The target was a virulence factor domain-containing protein from Alphaproteobacteria.

Target sequence: MQVTIIYWRDIPSQVVSGTGRKKSKIMLSDRFQEAIDMAAMRDKSHESSDYLEGWRKENLSEFDETAEDITASVASGLEAKFDDELLRSFVTNGGWETR

Starting nanobody, numbered sequentially along the chain: QVQLVESGGGLVQPGRSLRLSCAASGYTSGPLSRAWYRQAPGKQRELVASIMYLGSLYYADSVKGRFTISRDNGKNTVYLQMNSLKPEDTAVYYCNVGPEDYWGQGTQVTVSS

Backbone model:
């Protein structure tokens, strides 16, 4: 089972697993989506192809567990890792972790 | 893989209106934001309008006041209402979904007498 984290720059947005019609998806909470919006608007990336180029995927190792269990576990870990202060720092840095 | 299907284009006279639709088919990562782009022959693709996850709107100066972007998240569809069309609006129109950089064949809009 392939699990993918979808980011805008370095801000995570979604966790996706499976293929085709059996995909499982968890959108991270609104604060992540809001952070992406704010980061993109801060440097006007939303007004150009730079916004689209910010989207990327990170493929995790294959797992034997069900897609539902793995997707939820990965999403929960991301929710715990990124508290509001950390997200704010990413927003201030244009969506990047370090610069 | 996710597909985006643009529709609603056509040949119209100047001053008329068209409404474009962009439906996502297959399972998507979800609509974080959607954008309409257009490409005229011999020109680079340009951003026309966008709607972000929280509803922030952007319009290119050339279309402000004439075009309106909207979305129906229940149908996973984004619309572009194009009023007062001009010959310079002639282009192939494309939409995309936030986390995926998919470009379909687009929908042709031709504004000519």

All structures and binding effects described here were computed, not measured.

## Mutant 1: Gly98Pro, Pro99Ala

In the binder's CDR3, Gly98Pro replaced a residue with no steady contact, and Pro99Ala one that lay against target Ile6 and Trp55. As a result, predicted affinity was gained, and this mutant became the incumbent, the base for further edits.

The pose shifted: Pro98 met target Leu52 and Trp55, while Ala99 kept Trp55. Binder Leu47 and Tyr58 picked up target Leu52 and Ser48 respectively, and binder Glu100 formed a salt bridge with target Lys25. Moving the proline probably seated the loop better on this hydrophobic patch.

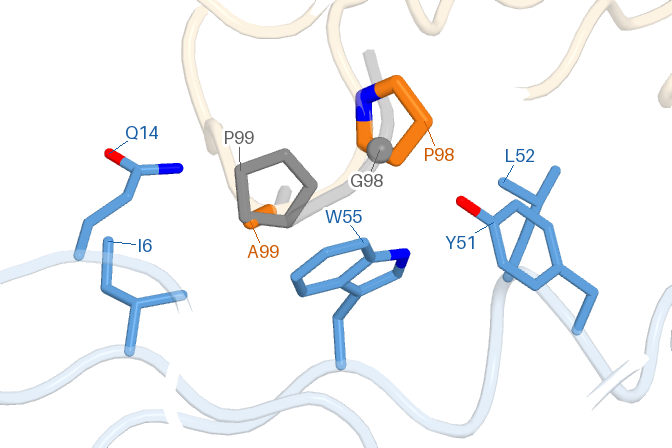
Gly98Pro and Pro99Ala, with old side chains gray, new ones orange, and target residues including Leu52 and Trp55 blue. Here and below, any dashes link polar atoms that lie close in one sampled model; some don't hold up in repeat predictions, and the text doesn't count them.

## Mutant 2: Ser33Thr, Leu54Lys, Gly55Lys

Ser33Thr altered a CDR1 residue that grazed target Tyr51. In CDR2, Leu54Lys replaced a leucine that touched target Glu34 and Asp37, hydrogen-bonding to the latter through its backbone, and Gly55Lys a glycine that brushed Asp37. Placed in the incumbent, these edits shifted predicted binding very unfavorably. No reliable pose emerged to explain why lysines fared badly beside an acidic helix.

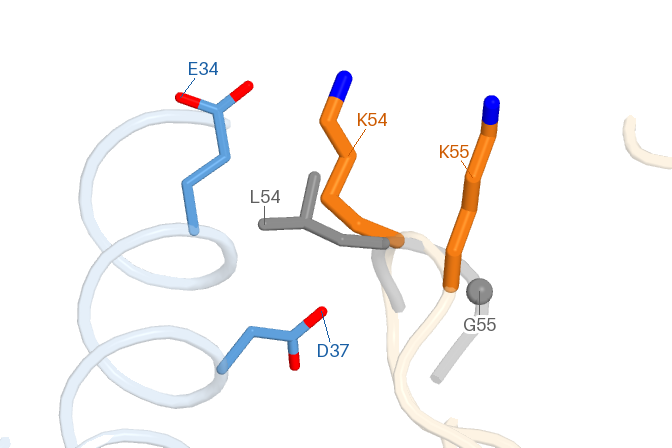
Leu54Lys and Gly55Lys beside target Glu34 and Asp37.

## Mutant 3: Tyr53Phe, Glu100Lys

Tyr53Phe removed the hydroxyl from a CDR2 residue that hydrogen-bonded to target Asp30, rested on Gln33 and Glu34, and made a backbone hydrogen bond to Asp37. Glu100Lys reversed the charge paired with target Lys25. With both, modelled binding weakened greatly, leaving no dependable pose. Repulsion from Lys25 was a plausible cause, though neither edit was isolated.

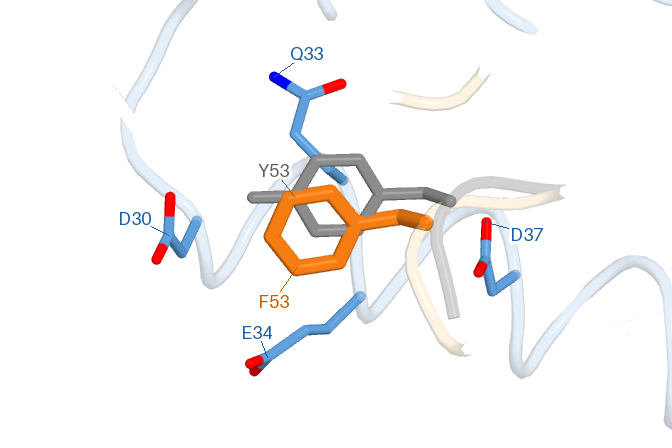
Tyr53Phe with target Asp30, Gln33, Glu34 and Asp37.

## Mutant 4: Tyr53Phe, Ser56Lys, Pro98Met

Tyr53Phe recurred at the acidic helix, joined by Ser56Lys, where CDR2 skimmed target Met41 and His46, and Pro98Met, over target Leu52 and Trp55. As a result, much predicted affinity was lost. The binder could not be placed with confidence, perhaps because CDR3 missed the proline's rigidity.

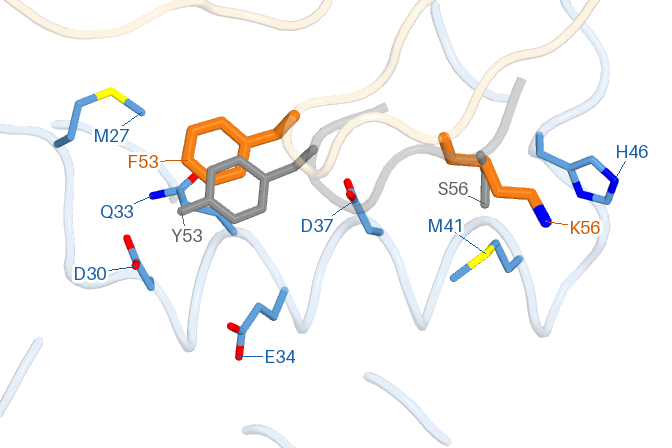
Tyr53Phe and Ser56Lys with target residues including Asp30, Asp37, Met41 and His46.

## Mutant 5: Gly30Ile, Ala99Tyr

Gly30Ile changed a CDR1 residue with no steady partner, and Ala99Tyr enlarged one touching target Trp55. In the incumbent, the pair shifted computed binding unfavorably. Ile30 found no partner, while Tyr99 spread across target Ile6, Trp55 and Lys57. These added contacts did not explain the loss.

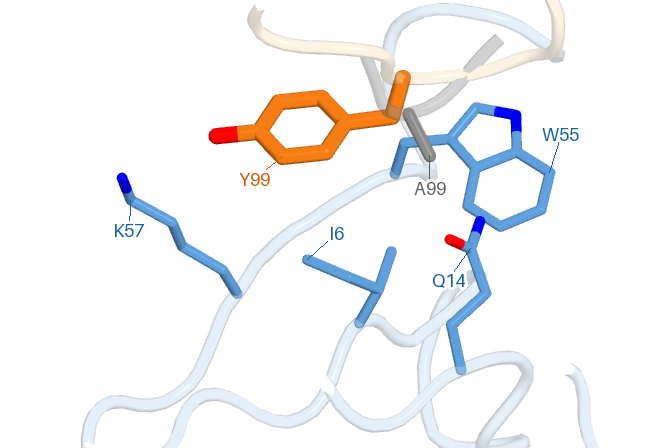
Ala99Tyr among target Ile6, Gln14, Trp55 and Lys57.

## Mutant 6: Met52Leu, Ala99Pro

Met52Leu altered a CDR2 residue nestled against target Asp37, His46 and Tyr51, and Ala99Pro restored the original proline beside target Trp55. With these edits, predicted binding weakened. The leucine kept the methionine's partners, and Pro99 regained target Ile6. Consecutive prolines at 98 and 99 may have constrained the loop too much.

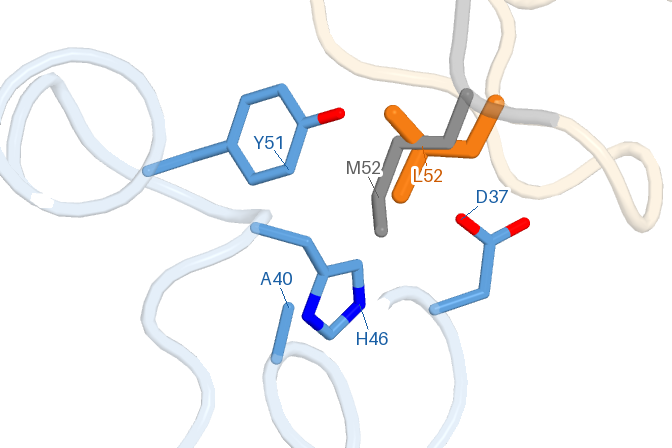
Met52Leu among target Asp37, Ala40, His46 and Tyr51.

## Mutant 7: Pro98Arg, Glu100Gln

Pro98Arg put a charge where proline had met target Leu52 and Trp55, and Glu100Gln neutralized the partner of target Lys25. The result was a large loss of expected affinity, with no trustworthy pose. Giving up both a hydrophobic contact and a salt bridge could account for it.

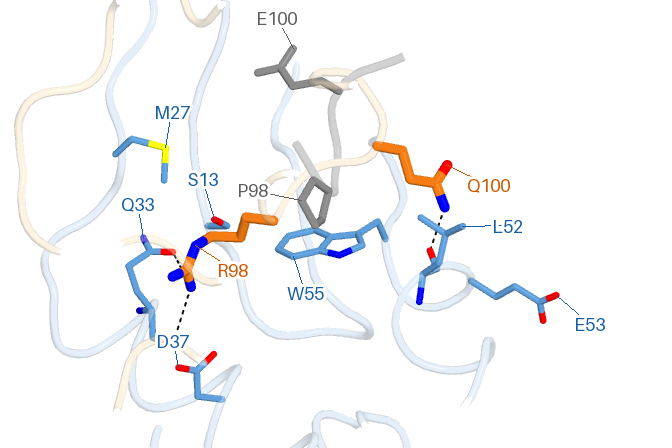
Pro98Arg and Glu100Gln with target residues including Leu52, Glu53 and Trp55.

## Mutant 8: Leu54Lys, Pro98Met, Glu100Trp

Leu54Lys changed the contact with target Glu34 and Asp37, Pro98Met that with Leu52 and Trp55, and Glu100Trp the salt bridge to Lys25. Introduced into the incumbent, they moved modelled binding sharply for the worse. No convincing pose remained, and the three effects could not be separated.

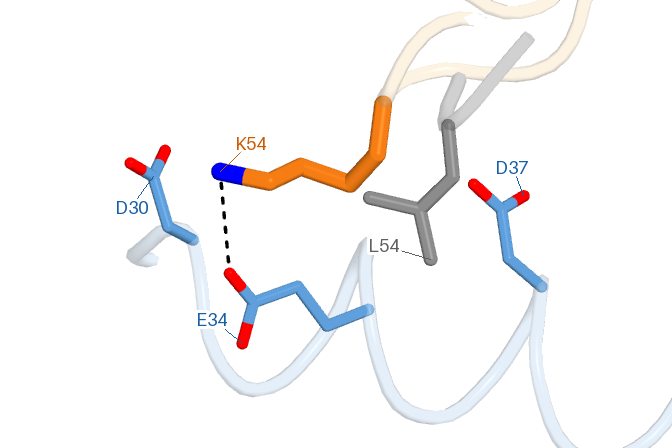
Leu54Lys near target Asp30, Glu34 and Asp37.

## Mutant 9: Tyr53Leu, Ala99Asn

Tyr53Leu removed the ring lying on target Gln33 and Glu34, and Ala99Asn put a polar group beside target Trp55. With them, predicted binding weakened severely, and the pose was uncertain. A branched leucine may have substituted poorly for a flat ring, although the asparagine could also have contributed.

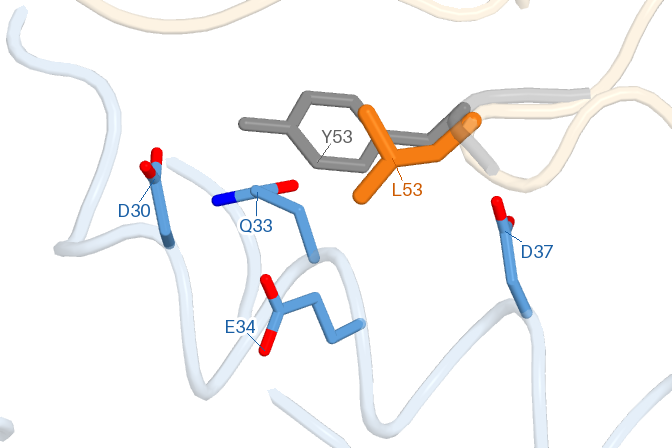
Tyr53Leu beside target Asp30, Gln33, Glu34 and Asp37.

## Mutant 10: Gly30Gln, Ala99Leu

Gly30Gln replaced the unengaged CDR1 glycine, and Ala99Leu the alanine on target Trp55. As a result, computed affinity fell. Gln30 made no lasting contact. Leu99 reached target Ile6, Trp55, Arg56 and Lys57, but binder Pro98 lost target Leu52, suggesting that the added bulk disturbed the loop's seating.

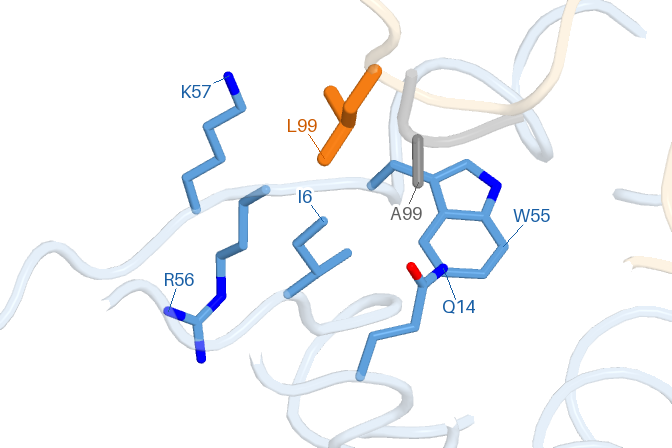
Ala99Leu among target Ile6, Gln14, Trp55, Arg56 and Lys57.

## Mutant 11: Pro31Arg, Leu57Thr

Pro31Arg replaced a CDR1 residue that just reached target Met27, and Leu57Thr a CDR2 residue with no steady contact. Placed in the incumbent, they shifted predicted binding favorably, and both were carried forward. Arg31 formed a salt bridge with target Asp30, whereas Thr57 only grazed target His46. The charge pair on the acidic helix was a plausible reason, but neither edit was tested alone.

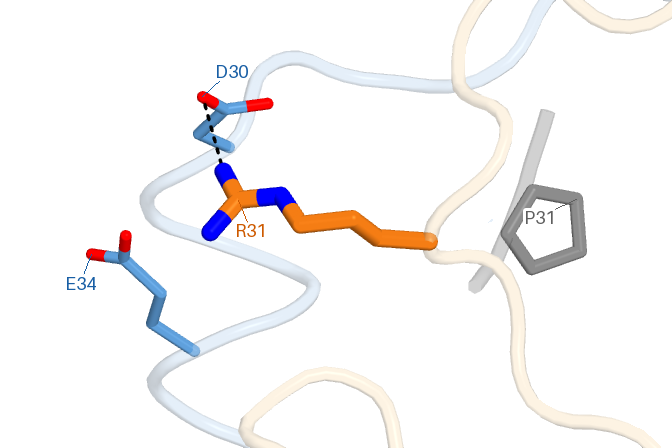
Pro31Arg near target Asp30 and Glu34, with the old binder laid onto the new pose.

## Mutant 12: Leu54Asp, Asp101Phe

Leu54Asp replaced the leucine against target Glu34 and Asp37, and Asp101Phe changed an unengaged CDR3 residue. With the pair, modelled binding weakened. Asp54 kept the backbone hydrogen bond but lost Glu34 and brought its negative charge close to Asp37. That repulsion probably outweighed Phe101's new contacts with target Ile6, Trp55, Arg56 and Lys57.

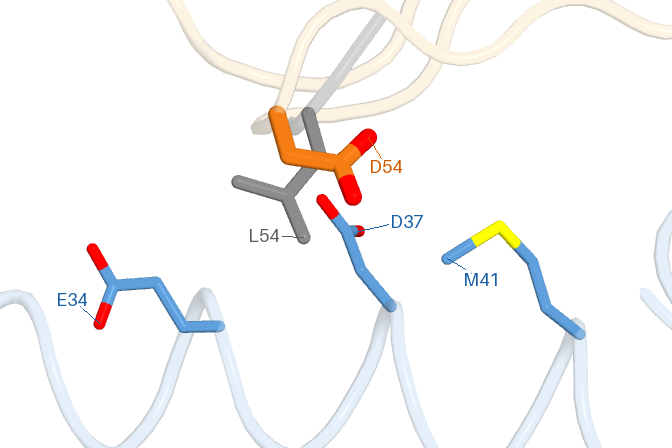
Leu54Asp beside target Glu34, Asp37 and Met41.

## Mutant 13: Thr28Trp, Tyr53Thr

Thr28Trp enlarged a CDR1 residue lacking a steady partner, and Tyr53Thr shrank the one spanning target Asp30, Gln33, Glu34 and Asp37. As a result, predicted affinity dropped steeply. Trp28 leaned on target Lys25, but Thr53 retained only Gln33 and lost both hydrogen bonds. Threonine seemed too small to cover this helix face.

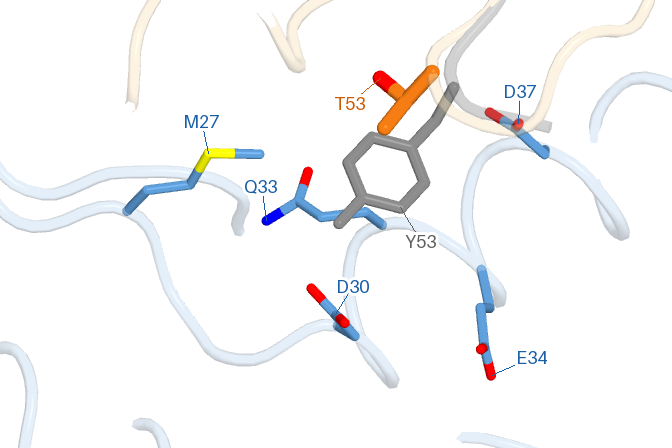
Tyr53Thr with target Met27, Asp30, Gln33, Glu34 and Asp37.

## Mutant 14: Ala99Asp, Tyr102Met

In CDR3, Ala99Asp added a charge beside target Trp55, and Tyr102Met changed a residue with no stable contact. In the incumbent, they shifted expected binding unfavorably. Asp99 kept Trp55 and hydrogen-bonded to target Gln14, while Met102 stayed unengaged. The new bond may not have repaid the cost of stripping water from a carboxylate.

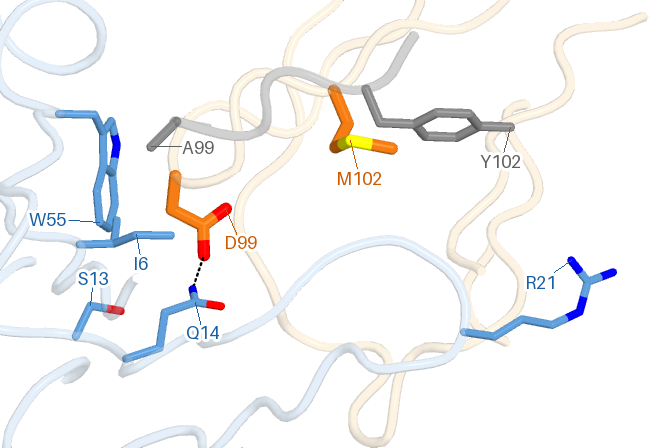
Ala99Asp and Tyr102Met with target residues including Ile6, Gln14 and Trp55.

## Mutant 15: Thr28Ile, Leu54Phe, Gly55Leu

Thr28Ile changed the unengaged CDR1 threonine, Leu54Phe the residue on target Glu34 and Asp37, and Gly55Leu the glycine brushing Asp37. With all three, computed binding weakened greatly, and no reliable pose was found. This stretch of CDR2 may have lacked room for the bulk, or needed glycine's backbone freedom.

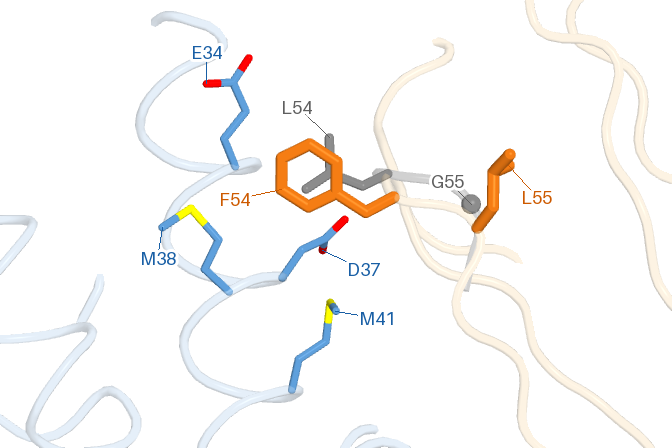
Leu54Phe and Gly55Leu beside target Glu34, Asp37, Met38 and Met41.

## Mutant 16: Met52Leu, Tyr53Phe, Tyr58Gly

Within CDR2, Met52Leu changed the contact with target Asp37, Met41, His46 and Tyr51. Tyr53Phe removed the hydroxyl by target Asp30, and Tyr58Gly the ring on target Glu47 and Ser48. As a result, predicted affinity was gained, and this mutant became the incumbent.

Binder Leu52 kept the methionine's partners. Phe53 lost the hydrogen bond to Asp30 but held its other contacts and added target Met27. Gly58 scarcely touched the target's loop, yet binder Leu47 now met that loop's Glu47 and Ser48, and binder Ser50 hydrogen-bonded to its His46 backbone. Binder Tyr27, Leu54 and Pro98 lost packing against target Lys25, Asp37 and Leu52 respectively.

Removing Tyr58's ring may have let the loop settle closer, although no edit was isolated. Met52Leu and Tyr53Phe had both appeared in losing mutants, a reminder that a combination's outcome need not apply to each member.

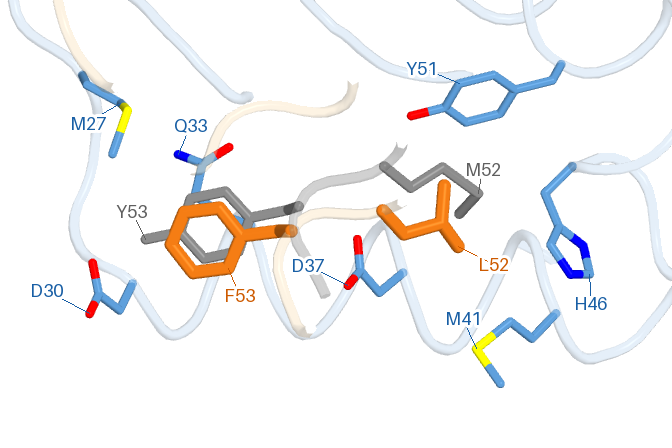
Tyr53Phe and Met52Leu with target residues including Met27, Asp30, Asp37, His46 and Tyr51.

## Mutant 17: Ser33Ala, Asn96Val

Ser33Ala trimmed a CDR1 residue that by now hydrogen-bonded to target Tyr51, and Asn96Val replaced a CDR3 residue grazing target Leu52. Added to the incumbent, they shifted modelled binding favorably and were kept. Ala33 rested on Tyr51 without the bond, and Val96 had no steady contact. The contacts did not explain the gain, though fewer polar groups may have suited this hydrophobic patch.

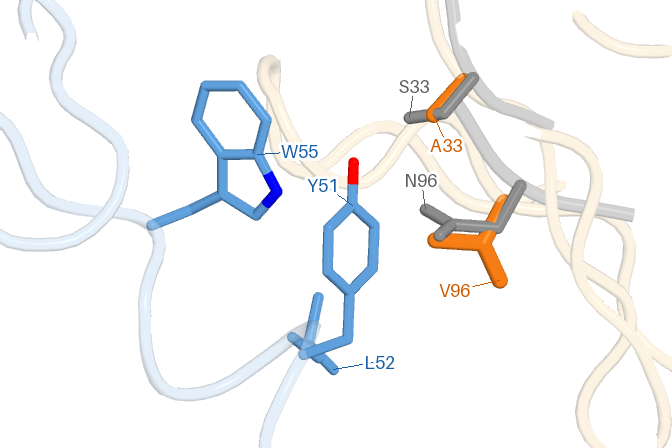
Ser33Ala and Asn96Val near target Tyr51, Leu52 and Trp55.

## Mutant 18: Ser29Lys, Pro98Phe

Ser29Lys changed an unengaged CDR1 residue, and Pro98Phe replaced the proline now lying on target Tyr51 and Trp55. With these edits, predicted binding weakened greatly. Lys29 found no partner, while Phe98 kept both aromatic contacts and added target Leu52. The loss may therefore have reflected the loop's shape more than its contacts.

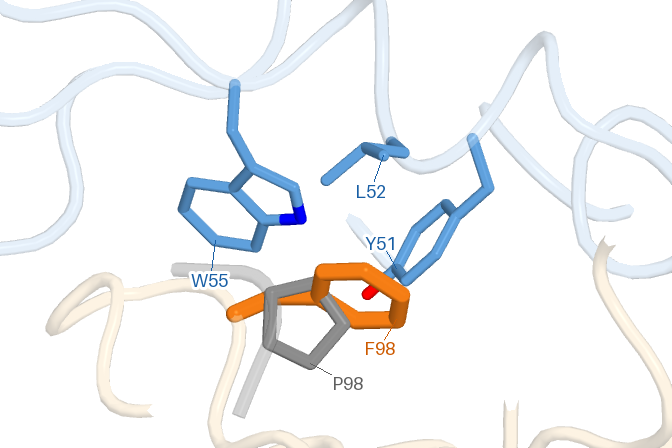
Pro98Phe beside target Tyr51, Leu52 and Trp55.

## The final design and what the target wanted

Mutant 17 was the best overall, with far better predicted binding than the start. It carried Pro31Arg, Ser33Ala, Met52Leu, Tyr53Phe, Leu57Thr, Tyr58Gly, Asn96Val, Gly98Pro and Pro99Ala, and its interface was modelled with confidence.

Final sequence: QVQLVESGGGLVQPGRSLRLSCAASGYTSGRLARAWYRQAPGKQRELVASILFLGSTGYADSVKGRFTISRDNGKNTVYLQMNSLKPEDTAVYYCVVPAEDYWGQGTQVTVSS

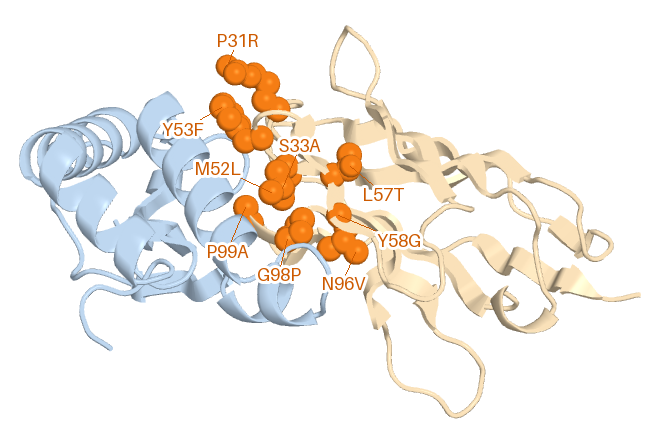
The whole final complex, with the target pale blue, the binder pale orange, and side chains that differ from the start as orange spheres.

Along the target's acidic helix, the predictions favored a binder with an aromatic ring at 53, flanked by aliphatic side chains at 52 and 54. Backbone hydrogen bonds from 53 and 54 engaged target Asp37, and an arginine at 31 paired with target Asp30.

Over target Tyr51, Leu52 and Trp55, they favored compact nonpolar residues: proline at binder position 98 and alanines at 33 and 99, supported by framework Tyr37 and Trp103. Binder Glu100 and Lys64 formed salt bridges with target Lys25 and Glu47 respectively, and glycine at 58 accompanied the contacts of binder Leu47 and Ser50 with the target's loop.

Although edits always came in combinations, the predictions consistently disfavored mutants that lost the ring at 53, replaced Leu54, Gly55, Pro98 or Glu100, or enlarged Ala99. Extra contacts from a bigger side chain were a poor guide to better predicted binding.